The starting design was a 70-residue minibinder that lay against a DUF2239 domain-containing protein from Alphaproteobacteria, mainly through a proline-rich loop and the second helix that followed it.

Target sequence: MTTPISGTLTAFAGTRRLASGPAAEVAIALSRYGGDAPILIWRDSTGHEMDLDLRGSEADIRARYAPPSRGRGRPKLGVTPREVTLLPRHWDWLASQRGGASAALRRLVDEARKAEARGDSLPRQRIDAAWQFMTSMAGDLPGFEEASRKLYANDLRGAEALMQEWPKDVVTHIWTLLDYRADG

Starting binder sequence: MKKSKEELKKELEEALEELKREMREYFKNVPSLEDFEKEPPEPPDEDWLEDPEIWKLYNRVARLWFKVRR

Predicted complex (target, then binder):
Amino acid sequence: MTTPISGTLTAFAGTRRLASGPAAEVAIALSRYGGDAPILIWRDSTGHEMDLDLRGSEADIRARYAPPSRGRGRPKLGVTPREVTLLPRHWDWLASQRGGASAALRRLVDEARKAEARGDSLPRQRIDAAWQFMTSMAGDLPGFEEASRKLYANDLRGAEALMQEWPKDVVTHIWTLLDYRADG
Amino acid sequence: MKKSKEELKKELEEALEELKREMREYFKNVPSLEDFEKEPPEPPDEDWLEDPEIWKLYNRVARLWFKVRR
Repeated sequence: MTTPISGTLTAFAGTRRLASGPAAEVAIALSRYGGDAPILIWRDSTGHEMDLDLRGSEADIRARYAPPSRGRGRPKLGVTPREVTLLPRHWDWLASQRGGASAALRRLVDEARKAEARGDSLPRQRIDAAWQFMTSMAGDLPGFEEASRKLYANDLRGAEALMQEWPKDVVTHIWTLLDYRADG
Repeated sequence: MKKSKEELKKELEEALEELKREMREYFKNVPSLEDFEKEPPEPPDEDWLEDPEIWKLYNRVARLWFKVRR
């Protein structure tokens, strides 16, 4: 069973952005691309790289990536233990929460799932997505390491100053992922 | 001038071993090379921002991971 592709994808040919949007629209835009530049496709919500199947007609592509129409079955109740490793301060904080660490983790995961379903993203999720994207697309460019530090330190203006000579479409997409309005 | 995928994997292995050595005071469970080949790198922990050398090493590992995938 294939996992549905939801949310916004963005395709790059080299350092130039080709398309952003639902999977079907991006796949169609890619099927029409006639150049030789390397193609990379990004899931905007996570910054993770992914692939699309471009075989067939545009109708085939639209059918392949149409949003699923589904009725949701009733979720199973109960918990399944799994081992996870966190830093000591993470365990301390979780243990201090109402219901203890396991209950706190379930609430955090449920809230993240609900936010994702609403199309919301947390500010940290946006920074993480940008870091994933820029590490791949700008990781060898001058200033990358310091720019990435400044993003996580919430110094967006300082990061912007370090990106001035980076490819324009790459920088623009970093700001799009961050929901940041650079003055201009 | 372009490095082969095998050369990039060797560099990633070396960078990961250096990261593991530098980070054993911070992590008890550092991901294996096999884990990195299967999943994208996790974003760094904010506490690492205070250690520029760890930050540099982690970003180098992440950059190499992306190059190996290509």

All structures, and all judgments of whether an edit strengthened, weakened or preserved binding, were computed rather than measured.

In the binder's loop, P41 made a backbone hydrogen bond to target Q132, P43 and P44 rested on target W131, and E46 formed a salt bridge with target R124. Along helix 2, W55 lay against target S148, R149 and Y152, while Y58, N59 and A62 gathered around target W131. Farther on, binder R63 and K67 paired with target E145 and D140, and binder F66 sat on target W42, T135 and S136. Each variant was made from, and compared with, the best design up to that point, called the baseline.

In models of the complex, the E42→M variant bound about as favorably as the baseline. The glutamate in the binder's loop had only grazed target W131, and methionine merely brushed W131 and Q132. With so little contact, the charge appeared dispensable. The edit was not kept.

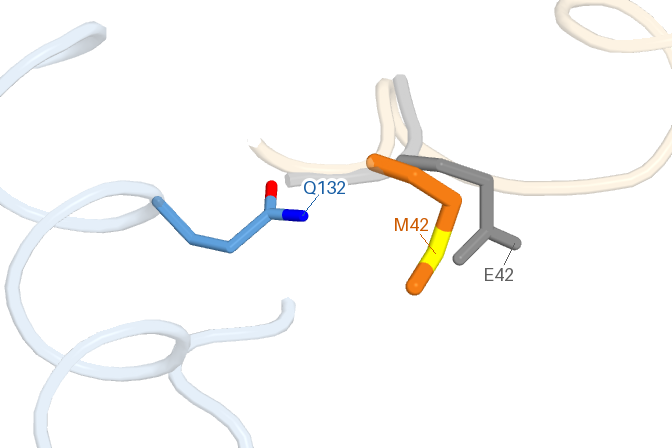
Binder E42→M near target Q132, with the old side chain in gray, the new one in orange and target residues in blue. Only one of the repeated predictions is pictured each time, with dashes for its possible hydrogen bonds; a bond that most other predictions lack is treated as absent in the text.

For P41→Q + W55→N, binding was expected to be weaker than the baseline's. Binder P41 had bonded to target Q132 through its backbone, and W55 had covered target S148, R149 and Y152. The variant could not be placed reliably on the target, so its contacts were unknown. Losing either the rigid proline or the broad indole ring could have been responsible, and neither edit was retained.

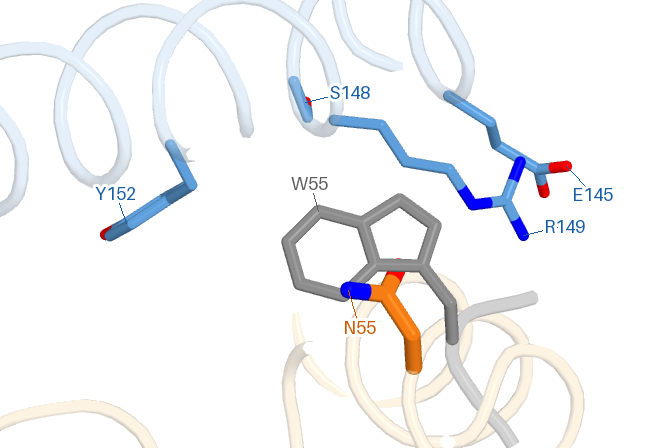
Binder W55→N with target E145, S148, R149 and Y152.

W55→K on its own was predicted to make the binder bind worse, and was rejected. Again no dependable pose emerged. A flexible, charged lysine was probably a poor substitute for a flat ring lying against target Y152 and R149. Asparagine had also lacked that surface, which suggested that this patch needed a large aromatic side chain.

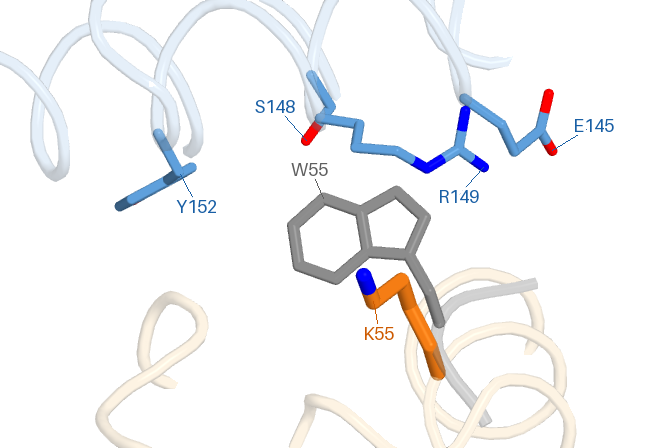
Binder W55→K with target E145, S148, R149 and Y152.

As a variant of the baseline, E46→D + R69→K was modelled as a roughly equal binder. The shorter aspartate in the loop still formed the salt bridge with target R124. In helix 2, R69 had scarcely reached target E49, and lysine made no lasting contact. Both edits conserved charge, which may explain the tolerance, and neither was carried forward.

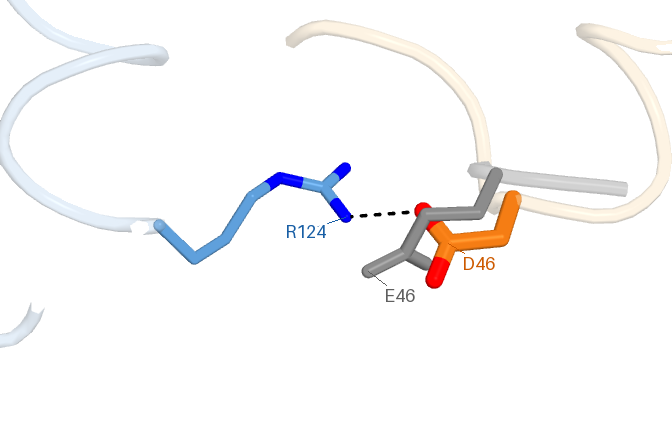
Binder E46→D beside target R124, with the old binder laid onto the new pose.

Under F66→Y, predicted affinity moved sharply upward. The ring, near the end of helix 2, stayed on target T135 and S136 but exchanged its contact with target W42 for one with target E49, and the residue gained a hydrogen bond to target Q132. Elsewhere, binder N59 bonded to target S148 and binder L49 reached target A153. Tyrosine adds a hydroxyl to the same ring, which plausibly suited this partly polar surface. This variant became the baseline.

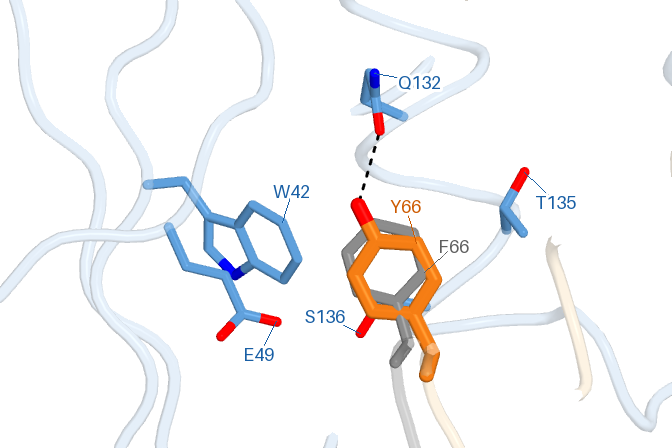
Binder F66→Y among target W42, E49, Q132, T135 and S136.

Computationally, the binder carrying E42→S bound far less favorably than the baseline, and was discarded. Serine, like glutamate, only skimmed target W131 and Q132, so local contacts did not explain the drop. Elsewhere, the salt bridge from binder E46 to target R124 disappeared, as did the contacts of binder L49 with target A153 and binder N59 with target S148. An indirect effect on the loop was possible, but loss of charge alone was an unlikely cause, since methionine had been tolerated.

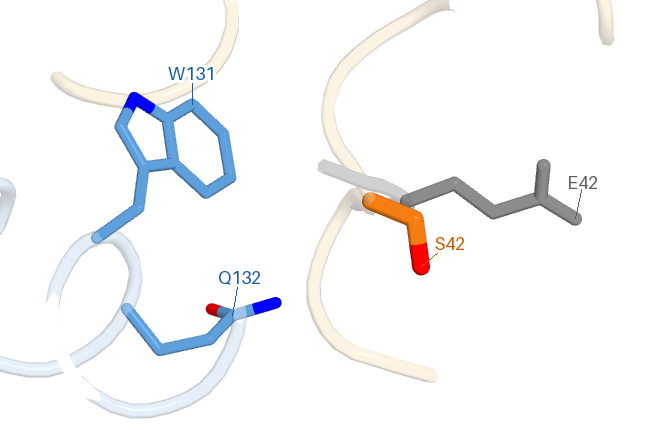
Binder E42→S near target W131 and Q132, with the old binder laid onto the new pose.

In the modelled complex, the P41→F variant bound less favorably than the baseline. Phenylalanine preserved the backbone hydrogen bond to target Q132 and added packing on target W131, while binder R63 and K67 stopped packing against target D140. The extra contact evidently did not compensate, perhaps because proline's restraint on the loop backbone mattered more. Proline was retained.

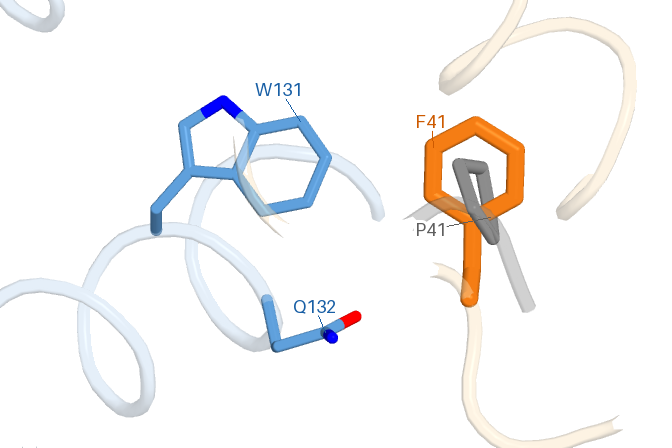
Binder P41→F beside target W131 and Q132.

For E46→L + R63→W, expected binding was on par with the baseline's. Leucine replaced the salt bridge to target R124 with packing on R124 and Y152. In helix 2, tryptophan gave up the salt bridge that R63 now made with target D140 and lay across target T135, G139 and D140. Binder K67 also lost its pairing with D140. Nonpolar contact may have offset the lost charge pairs, or one edit may have masked the other. The baseline was unchanged.

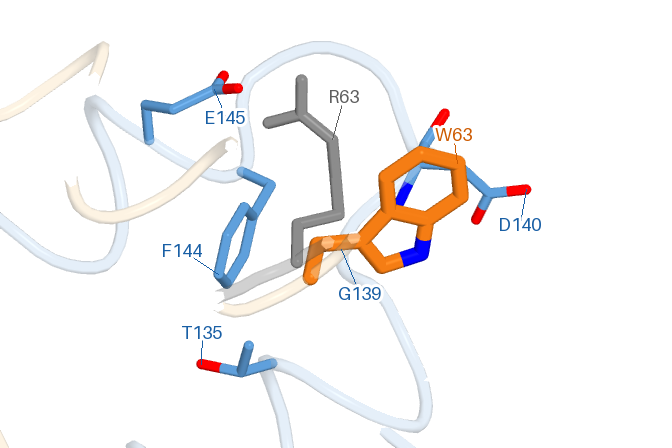
Binder R63→W with target T135, G139, D140, F144 and E145.

E22→L + A62→S made the binder bind worse in the prediction, and both edits were dropped. Binder position 22, in helix 1, had no lasting target contact before or after. Serine at 62 still touched target W131, but binder E46 lost its salt bridge and binder L49 slipped off target R149 and A153. A hydroxyl may have suited the face of W131 less well than alanine's methyl group, although an effect of the helix 1 edit could not be excluded.

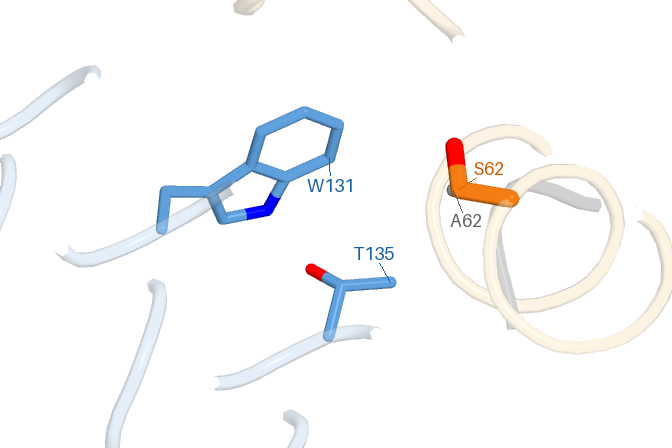
Binder A62→S with target W131 and T135.

As a variant of the baseline, E42→D was computed to be about as effective a binder, and was not adopted. Aspartate just grazed target W131 and no longer reached Q132. This loop position had thus accepted glutamate, aspartate and methionine but not serine, a pattern its faint contacts left unexplained.

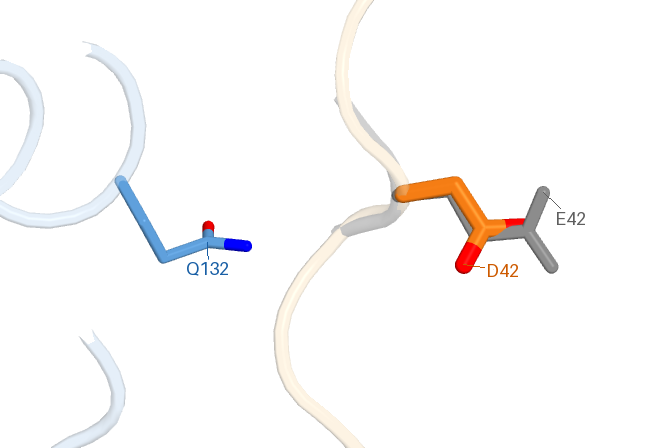
Binder E42→D near target Q132.

Under L49→R, modelled affinity moved downward. The leucine in the binder's loop had nestled against target R149, Y152 and A153. Arginine kept only Y152 of these and brought its positive charge close to target R124. Binder E46 lost its salt bridge to R124, and binder P44 lifted off target W131 and Y152. Repulsion and poorer nonpolar packing were the likely causes, and leucine stayed.

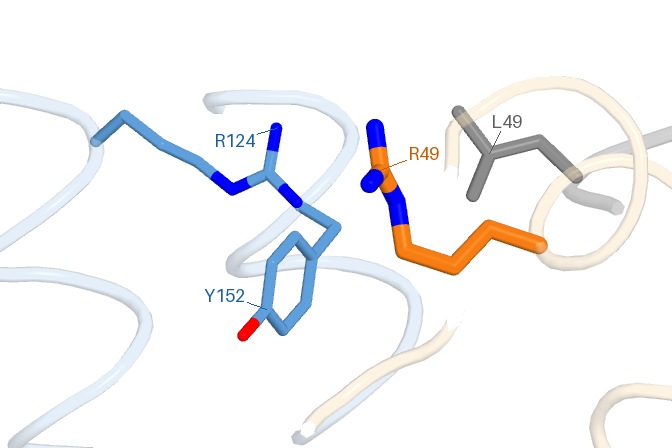
Binder L49→R with target R124 and Y152, with the old binder laid onto the new pose.

Computationally, the binder carrying Y66→I + R70→H bound very unfavorably compared with the baseline, and no trustworthy pose was found. The pair removed the tyrosine bonded to target Q132 along with the terminal arginine, which had touched target L40, paired with target E49 and hydrogen-bonded to target S136. Isoleucine has no hydroxyl, and histidine is shorter than arginine and mostly uncharged, but their separate costs could not be resolved. Neither was kept.

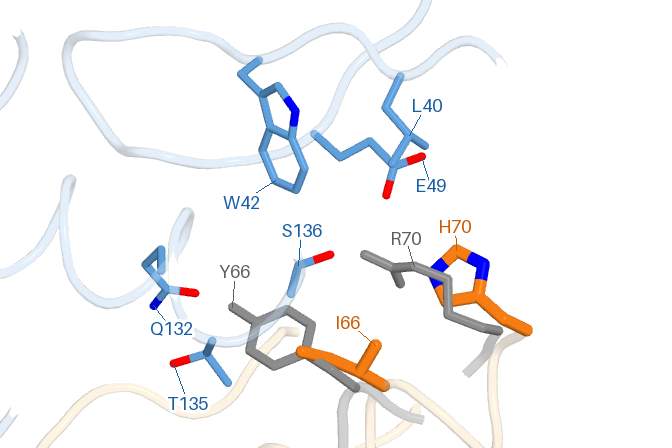
Binder Y66→I + R70→H with target L40, W42, E49, Q132, T135 and S136.

In the computed complex, the R63→Y + Y66→L variant bound about as favorably as the baseline, which stood. Tyrosine at 63 lay on target T135, G139 and D140, with a hydrogen bond to D140 in place of the salt bridge. Leucine at 66 held on to target T135 and S136 but lost E49 and the bond to Q132. Tyrosine at 66 was therefore not indispensable, though the new ring at 63 may have compensated for its loss.

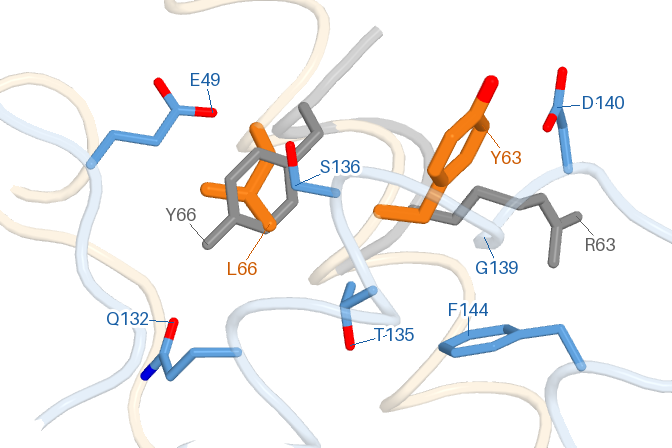
Binder R63→Y + Y66→L with target E49, Q132, T135, S136, G139, D140 and F144.

For D51→H + R63→W, binding was expected to be stronger than the baseline's. Binder position 51, in the loop, made no persistent target contact as either residue. Tryptophan rested on target G139 and D140, the salt bridges from binder positions 63 and 67 were lost, and binder P41 gained packing on target W131. A flat ring could suit the backbone exposed at a glycine, but R63→W had brought no gain alongside E46→L, so neither edit could be credited alone. Both entered the new baseline.

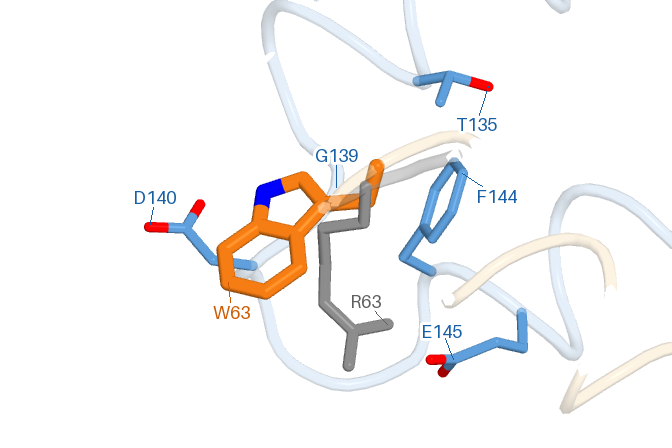
Binder R63→W with target T135, G139, D140, F144 and E145.

P41→N was predicted to make the binder bind worse, and was set aside. Asparagine preserved both the packing on target W131 and the backbone bond to target Q132, although binder Y66 lost touch with target E49. As with phenylalanine, local contacts did not account for the decline, again suggesting that proline helped by shaping the loop.

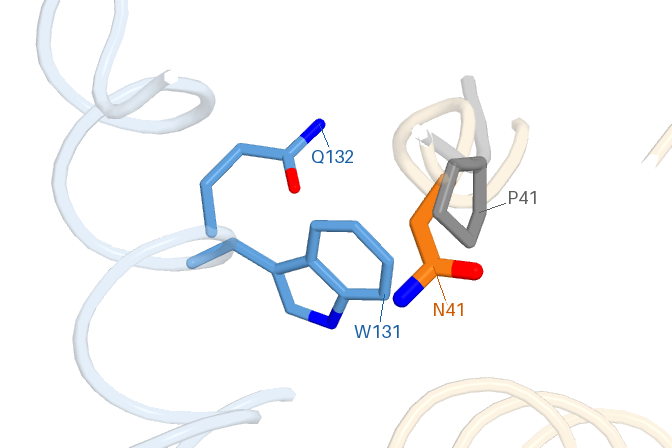
Binder P41→N beside target W131 and Q132.

As a variant of the baseline, P41→A + Y58→M was a much weaker predicted binder. Alanine maintained proline's contacts with target W131 and Q132, whereas methionine in helix 2 lost the hold that Y58 had on W131. A looser loop and the missing aromatic contact may both have contributed, and neither edit was taken up.

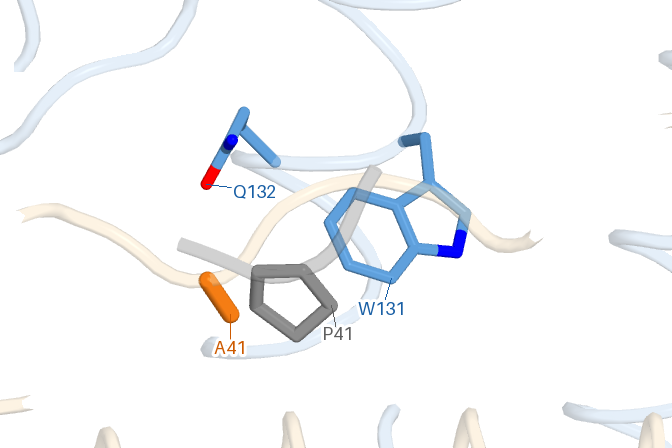
Binder P41→A beside target W131 and Q132.

Under N59→M + K67→A, computed affinity was essentially unmoved. In helix 2, N59 had hydrogen-bonded to target W131 and S148 and touched F144, whereas methionine packed against target W131, F144 and E145. Nonpolar packing apparently could stand in for those bonds. Binder K67 had already ceased to engage the target, and alanine did not engage it either. The baseline was retained.

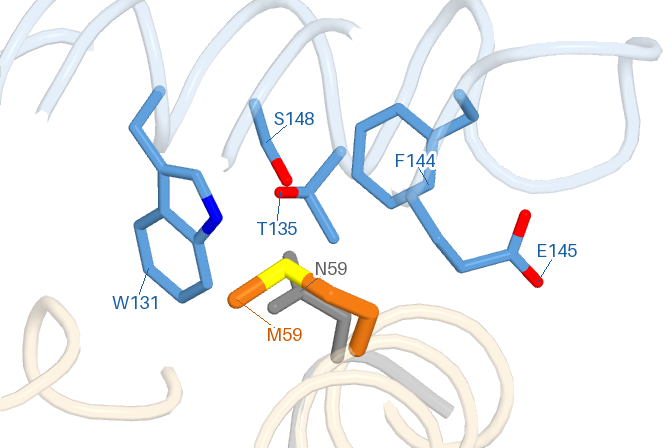
Binder N59→M with target W131, T135, F144, E145 and S148.

The best design overall carried D51→H + R63→W + F66→Y. It was predicted to bind far better than the starting design, and its interface was modelled with confidence.

Final binder sequence: MKKSKEELKKELEEALEELKREMREYFKNVPSLEDFEKEPPEPPDEDWLEHPEIWKLYNRVAWLWYKVRR

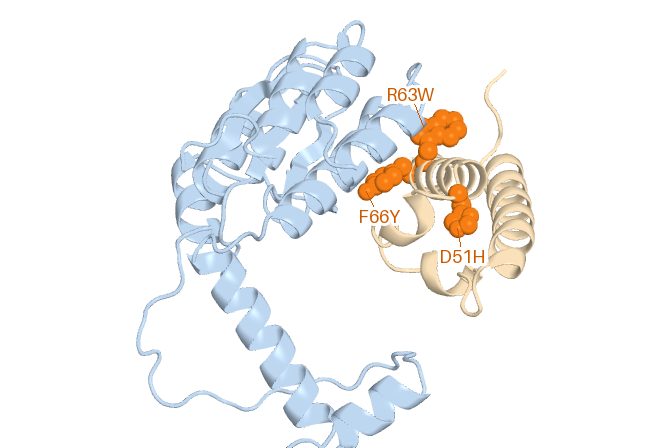
The final complex, with the target in pale blue, the binder in pale orange and the side chains that differ from the start as orange spheres.

For this target, the predictions favored a binder that enclosed target W131 with loop prolines at 41, 43 and 44 and with Y58 and A62 from helix 2. They favored tryptophan at binder position 55 and leucine at 49 on the patch around target R149 and Y152. The clearest single gain came from tyrosine at 66, bonded to target Q132, with binder R70 nearby pairing with target E49. An aromatic ring at 63 was accommodated over target G139 and D140, and was part of an improvement when tryptophan came with histidine at 51. Binder positions 46 and 59 accepted either polar bonding or nonpolar packing, at least in paired edits. The predictions argued against replacing binder P41 or W55, placing a positive charge at 49 near target R124, and putting serine at 42. Changes at 58, 62 and 70 also warranted caution, although each was tested only alongside another edit.